How does a small helical protein grip a surface where greasy side chains lie among charged ones? Burying the first kind is favorable, but burying the second costs them their water, and the binder has to pay that back with salt bridges and hydrogen bonds. The target here is a DUF2513 domain-containing protein from Lachnospiraceae, and the binder is an 80-residue minibinder.

Target: MKLNLDTIRTLLLYLEENLTVSEDGFDEIDYTQISEDTNIAIPETINTLKVLDEAGFIQTIGNYGDNSIDELSVFRITYDGYQFIDSIRPMPRWKKILKVIAIVGSSSLNVVSPIASQLLSSEISEAIGRLSKNN

Starting binder: SIEEAVRRLVELIRNSPPEEAMEYFREAAGYKRYAKALYRASGSEGDERLYRRVRRIFFQAANAAYEKDPELFRAQKPHL

The predicted pose of the binder on its target:
Amino acid sequence: MKLNLDTIRTLLLYLEENLTVSEDGFDEIDYTQISEDTNIAIPETINTLKVLDEAGFIQTIGNYGDNSIDELSVFRITYDGYQFIDSIRPMPRWKKILKVIAIVGSSSLNVVSPIASQLLSSEISEAIGRLSKNN
Amino acid sequence: SIEEAVRRLVELIRNSPPEEAMEYFREAAGYKRYAKALYRASGSEGDERLYRRVRRIFFQAANAAYEKDPELFRAQKPHL
């Protein structure tokens, strides 16, 4: 039940690196391969992929039996997904995001995105300020 | 052949309005399920290779349908 934000970041960075498009087609990645390559347990991998799909950061095609998952494959990172990945990729910013999350007491992805955006805006404002002062 | 049928569905998806494209995508999903059933029944390398090729083209269809209308795709994909 508990969402692990580090797992969210790990899976998204993995997908960005490994999800490719060739001239002959798209190379989708199944949840078993994702779990194996990231060393994240199957149940956590499945839950995290479903959360990322629901958040609109990735697209999946899945088949769910009554008591099992027959298929769950990632075939696309969305535009919003790429923007989110970029906002959380730098480790120093990620650590600040997690610190703010601990203070606020929420681990929802709805909270992570605004925090990341605000931190990036502050970094941009500081950089612009430095350039203006030196000119 | 099944492979040719799914390739044609990809082209139909690309050249159709969003609602029709989703119907073609659902048809492509049917072909993928059929190819999987053939492989499950036979266990043969030939049916496995056919299933892998059809599955690959099916994801081309999925991407084409998504690109045409992302909101419609998300609204309707649980029916697959």
């Amino acid at each position: 039940m508990k969402l692990n934000l580090d797992t969210i970041r790990t899976l998204l960075l993995y997908l960005e690196e490994n999800l490719t498009v060739s001239e002959d087609g798209f190379d989708e990645i199944d949840y078993t391969q994702i779990s194996e390559d990231t060393n994240i347990a199957i149940p956590e991998t499945i839950n995290t992929l479903k959360v990322l799909d629901e958040a609109g950061f990735i697209q999946t095609i899945g088949n769910y039996g009554d008591n099992s998952i027959d298929e769950l494959s990632v075939f696309r990172i969305t535009y919003d997904g790429y923007q989110f990945i970029d906002s959380i990729r730098p480790m120093p910013r990620w650590k600040k995001i997690l610190k703010v999350i601990a203070i606020v007491g929420s681990s929802s992805l709805n909270v992570v995105s605004p925090i990341a955006s605000q931190l990036l805006s502050s970094e941009i404002s500081e950089a612009i300020g430095r350039l203006s002062k030196n000119n | 052949s099944i492979e040719e049928a799914v390739r044609r569905l990809v082209e139909l998806i690309r050249n159709s309005p969003p609602e029709e494209a989703m119907e073609y995508f659902r048809e492509a999903a049917g072909y993928k399920r059929y190819a999987k059933a053939l492989y499950r029944a036979s266990g043969s390398e030939g049916d496995e290779r056919l299933y892998r090729r059809v599955r690959r083209i099916f994801f081309q269809a999925a991407n084409a349908a998504y690109e045409k209308d992302p909101e419609l795709f998300r609204a309707q994909k649980p029916h697959l």

Every structure here is computed, and every shift in binding is a prediction, not a measurement. Each trial changes the binder and is compared with the working design, the best one so far.

What does K36L/R55K/Q60H/D69S do to the starting binder? K36 pairs with target D70. In helix 3, R55 bridges target E28 and E71 and hydrogen-bonds to S73, while Q60 meets target D24 and G25. D69 has no lasting contact.

The variant ranks better and becomes the working design. L36 and K55 give up those salt bridges, but H60 lies along the target's D24–F26 loop and hydrogen-bonds to D27. Binder R14 and R56 gain contacts with the same loop. A closer fit there may outweigh the lost pairs, though no single change can take the credit.

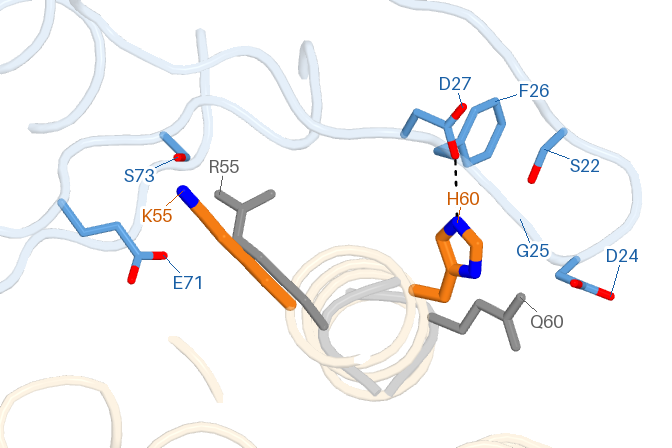
Q60H and R55K near target D24, D27 and E71, with old side chains gray, new ones orange and target residues blue. Each close-up shows one of several predicted models, with close polar atoms joined by dashes; only those that persist from model to model count as bonds in the text.

How does S1V/K32R/V54A/H60F fare? S1 and V54 are off the interface, K32 pairs with target E71, and H60 holds the loop.

It scores far below the working design. R32 keeps the salt bridge, but F60 touches only target G25, and binder R14 and R56 lose their loop contacts. Phenylalanine cannot donate histidine's hydrogen bond to target D27, a plausible cause.

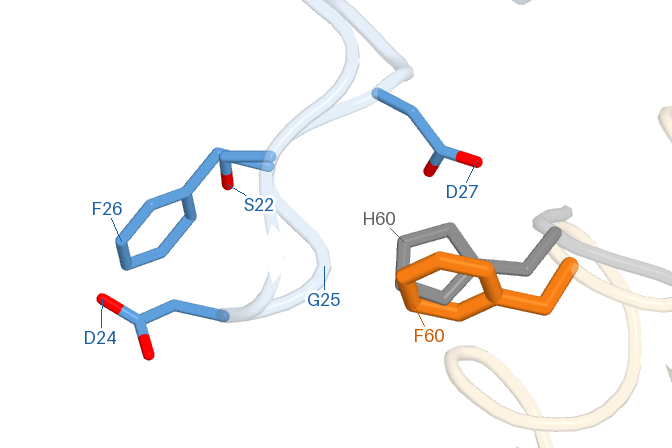
H60F beside target D24, G25, F26 and D27.

What happens with R7Y/E67Y? R7 grazes target D24, and E67 forms a salt bridge with target R76.

This pair ranks far worse. Y7 still only grazes D24, and Y67 just brushes R76. Removing the arginine's negative partner probably matters, and binder R56 also loses contacts.

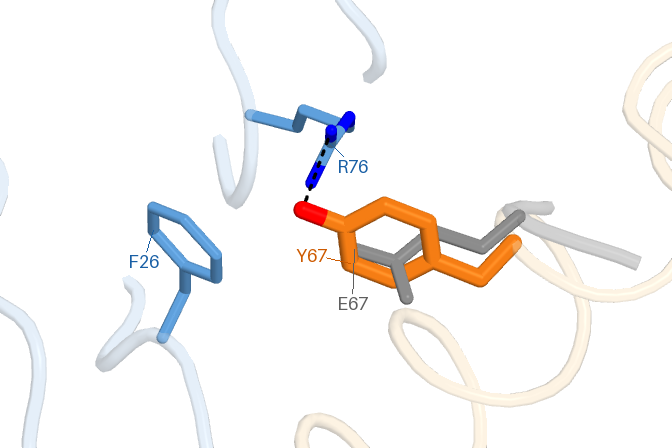
E67Y with target F26 and R76.

And R40K/R56L/F59V/E67Q? R40 pairs with target D70, R56 with target D27 and E28, and E67 with target R76. F59 rests against target E28, I61, S73 and F75.

The result scores below the working design. K40 keeps its salt bridge, but the neutral L56 and Q67 lose theirs, and V59 reaches only E28. Lost charge pairing and a smaller hydrophobic footprint could both contribute.

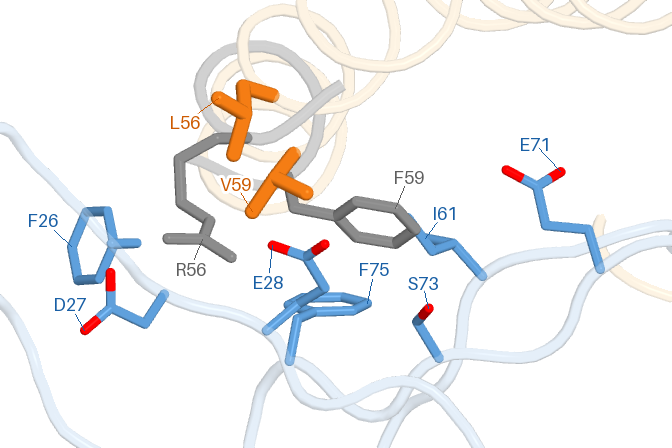
F59V and R56L facing target D27, E28, I61 and F75.

Where does K55R/H60L/N63K/K77L lead? K55 touches target E71, and H60 binds the loop. N63 lies against target F26 and F75, hydrogen-bonding to the F75 backbone and to R76. K77, in helix 4, bridges target D53 and hydrogen-bonds to Q59 and the T60 backbone.

It ranks far worse, and the binder can no longer be placed reliably, so its contacts are unknown. Leucines cannot make those polar bonds, and K63 would bring positive charge near target R76. Either might be responsible.

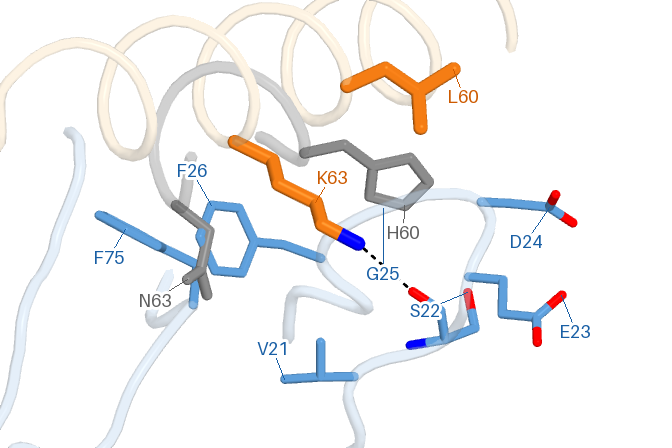
N63K and H60L near target D24, G25, F26 and F75.

What about R7F/F59I? R7 is at the fringe by target D24, while F59 covers target I61 and F75.

The score falls far below the working design's, with no dependable placement. Isoleucine is hydrophobic, but like valine it branches near the backbone and lacks the ring's reach. That suggests shape matters at 59, although R7F clouds the inference.

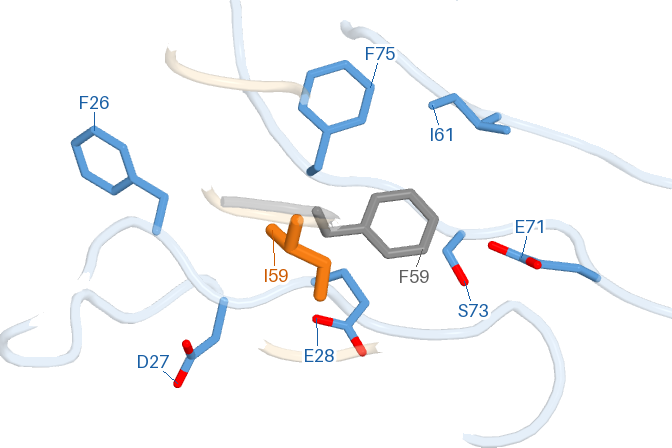
F59I near target E28, I61 and F75, with the variant laid onto the earlier design's pose.

What comes of N63W/E67W? Both original residues bond to target R76, and N63 also nestles against target F26 and F75.

The variant ranks far worse, and the model settles on no clear complex. The bulky rings may crowd a spot suited to smaller polar groups, and neither offers R76 a negative charge.

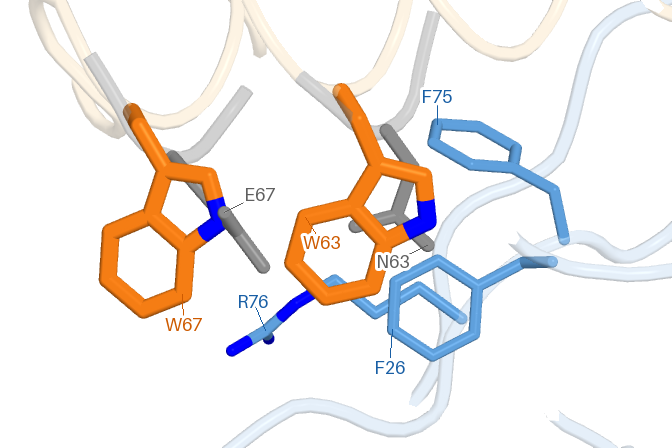
N63W and E67W beside target F26, F75 and R76.

How does K32R/Q76I compare? K32, in helix 2, pairs with target E71, and binder Q76 has no regular partner.

It scores above the working design, and both changes are kept. R32 retains the pair, binder K55 gains a salt bridge to E71, and I76 stays clear of the target. Arginine's broad charged tip may suit the glutamate, or isoleucine may act within the binder. K32R was also in the second trial, so it guarantees nothing alone.

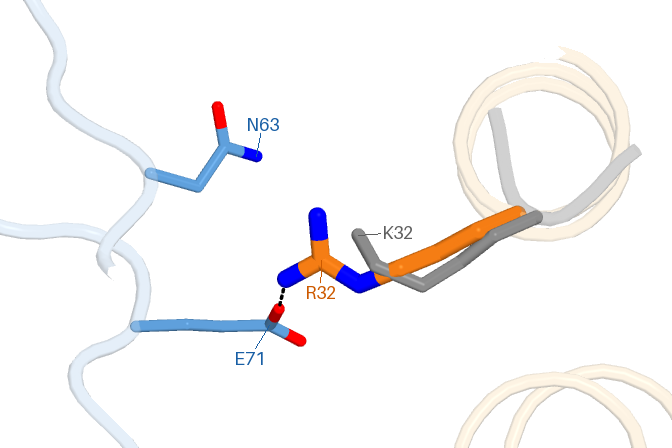
K32R with target N63 and E71.

What follows from K55I/Y66S? K55 now bridges target D30 and E71, and Y66 leans on target Q59 and R76.

The ranking is far worse, and the binder's position is uncertain. The likely costs are a positive charge removed from between acids and an aromatic surface removed from the other end of helix 3.

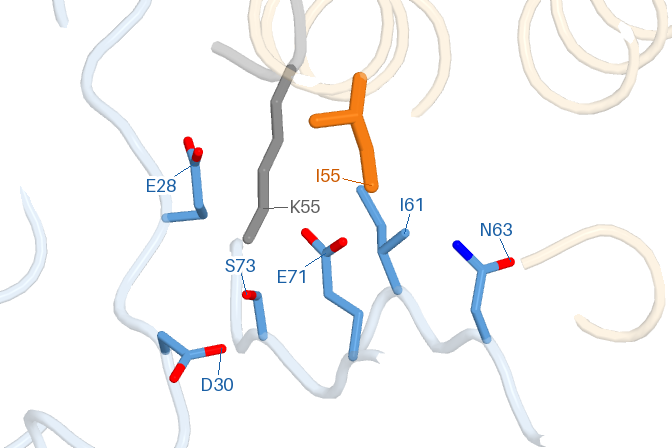
K55I among target E28, D30, E71 and S73.

What if two positions return to their starting residues, with R32K/H60Q? R32 pairs with target E71, and H60 touches target D24 and G25 and bonds to D27.

This ranks worse. K32 still pairs with E71, but Q60 bonds to the D24 backbone in place of D27, and binder R14 loses its own bond to that backbone. As with phenylalanine, replacing histidine seems to loosen the hold on the loop, though R32K may share the cost.

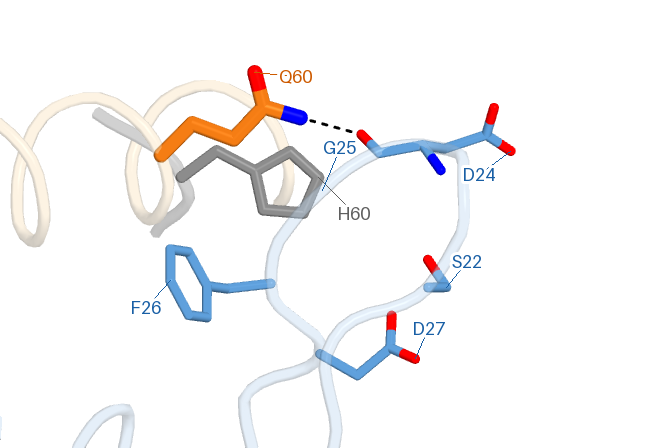
H60Q along target D24, G25 and D27.

What is the effect of R40K/L80K? R40 pairs with target D70, and the terminal L80 lightly touches target I61.

The variant scores far below the working design and docks differently, with neither lysine holding the target. K40 reached D70 in the fourth trial, so suspicion leans toward the charge placed near hydrophobic I61, without proof.

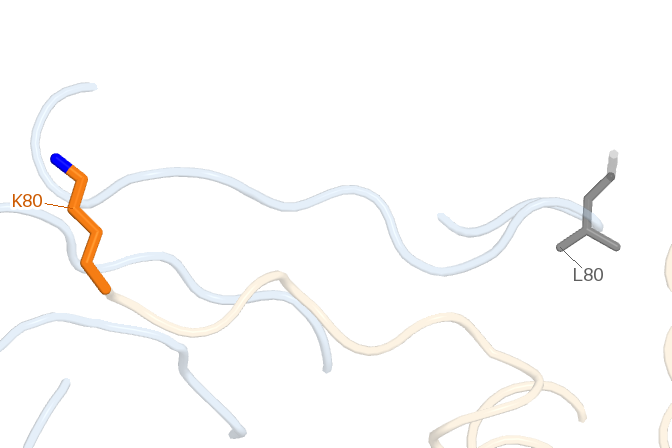
L80K, with the old binder laid onto the new pose and no target residue close enough to draw.

How does F25L/I57V do? F25, in helix 2, skims target I61, and I57 makes no lasting contact.

It ranks better and is carried forward. Neither new residue holds the target, but binder R32 and L36 now nestle against target E71, and K55 trades its bridge to E71 for a hydrogen bond to target S73. Smaller side chains may let the helices settle differently, an indirect effect the contacts cannot confirm.

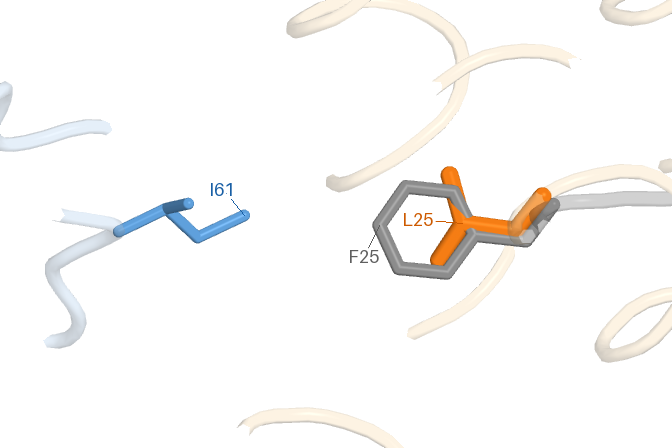
F25L next to target I61.

What about R33K/Y39W, where neither helix 2 residue engages the target?

The score is about level, and the working design stays. K33 and W39 remain off the interface, and binder Y51 loses some contact with target E71. These positions seem to tolerate similar side chains.

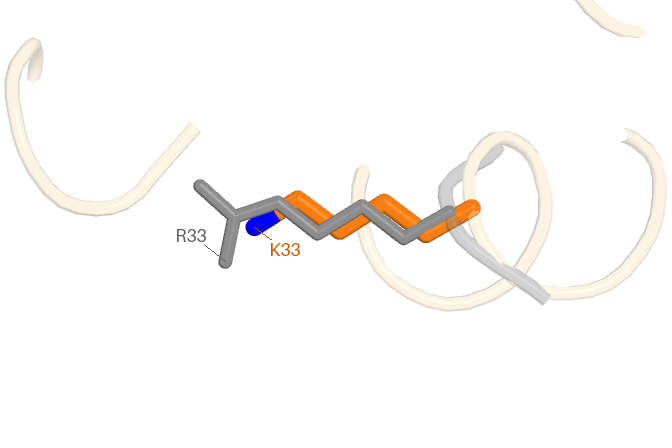
R33K, with no target residue close enough to draw.

What does R7K/R56H/A62N/E67H bring? R7 grazes target D24, R56 bridges target D27 and E28, A62 sits against target F75, and E67 bridges target R76.

It ranks far worse, with no trustworthy docking. Mostly neutral histidine is a poor substitute for either charge, and asparagine may be too large and polar against F75.

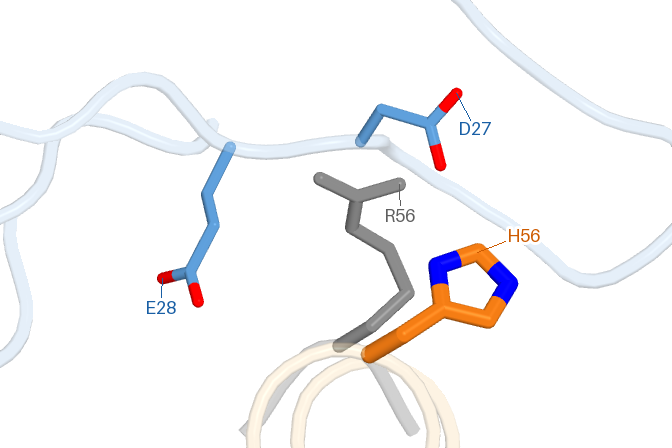
R56H opposite target D27 and E28.

How does L25F/R32Y/L36R/K55R turn out? L25 is off the target, R32 and L36 meet target E71, and K55 binds target D30 and S73.

It scores below the working design. Y32 hydrogen-bonds to E71, R36 takes over the salt bridge, R55 adds one to target E28, and F25 again skims target I61. Meanwhile binder Y51 and R56 lose close packing. Extra salt bridges apparently need not repay a looser fit.

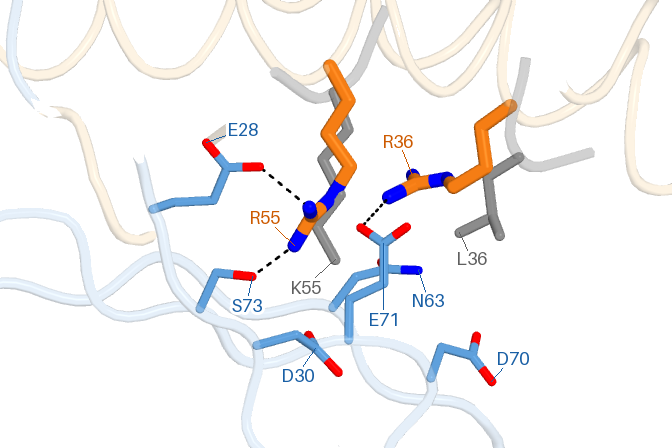
K55R and L36R near target E28, D30, N63 and E71.

What happens with R14M/L36H/R40K/F58H? R14 bonds to the target D24 backbone, L36 touches target E71, R40 pairs with target D70, and F58 lies against target I61.

The variant ranks far worse and cannot be positioned with confidence. Methionine cannot supply R14's bond, and histidines make two hydrophobic contacts more polar, but the effects cannot be separated.

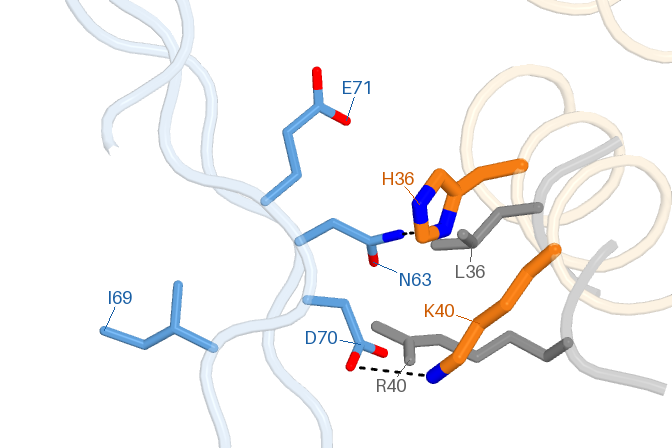
L36H and R40K near target N63, D70 and E71.

The best design overall is the one from the twelfth trial, carrying F25L/K32R/K36L/R55K/I57V/Q60H/D69S/Q76I. It ranks far better than the start, and its predicted interface is confident.

Final binder: SIEEAVRRLVELIRNSPPEEAMEYLREAAGYRRYALALYRASGSEGDERLYRRVKRVFFHAANAAYEKSPELFRAIKPHL

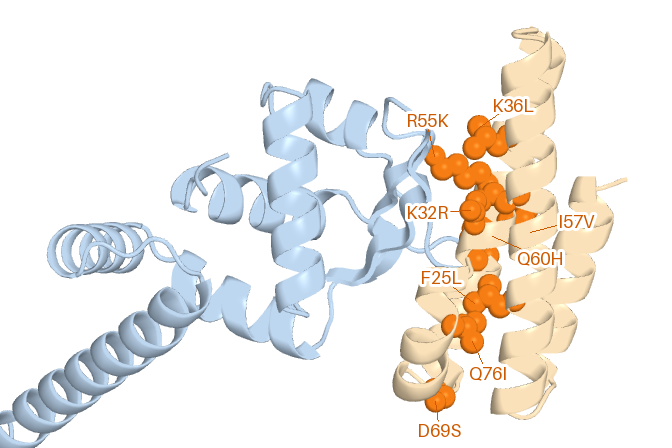
The final complex, with the target pale blue, the binder pale orange and side chains that differ from the start as orange spheres.

So what does this target want? The predictions favor a hydrophobic center, with binder F58, F59, A62 and F73 covering target I61 and F75, and L80 at the edge. Beside it they favor compact polar residues: H60 for the acidic loop, and N63 for the target's F75 backbone and R76.

Around the rim, they favor matched charges: binder R32 for target E71, R40 for D70, K55 for D30, R56 for D27 and E28, and K77 for D53. Target R76 calls for the opposite sign, supplied by binder E67 with Y66 alongside.

They disfavor shrinking F59, enlarging A62 or N63, replacing H60, and removing the charge at 55, 56 or 67. Since these changes all came in combination, each is a lead to test. The predictions also suggest looking beyond the contact surface, where smaller residues at 25 and 57 together improve the ranking.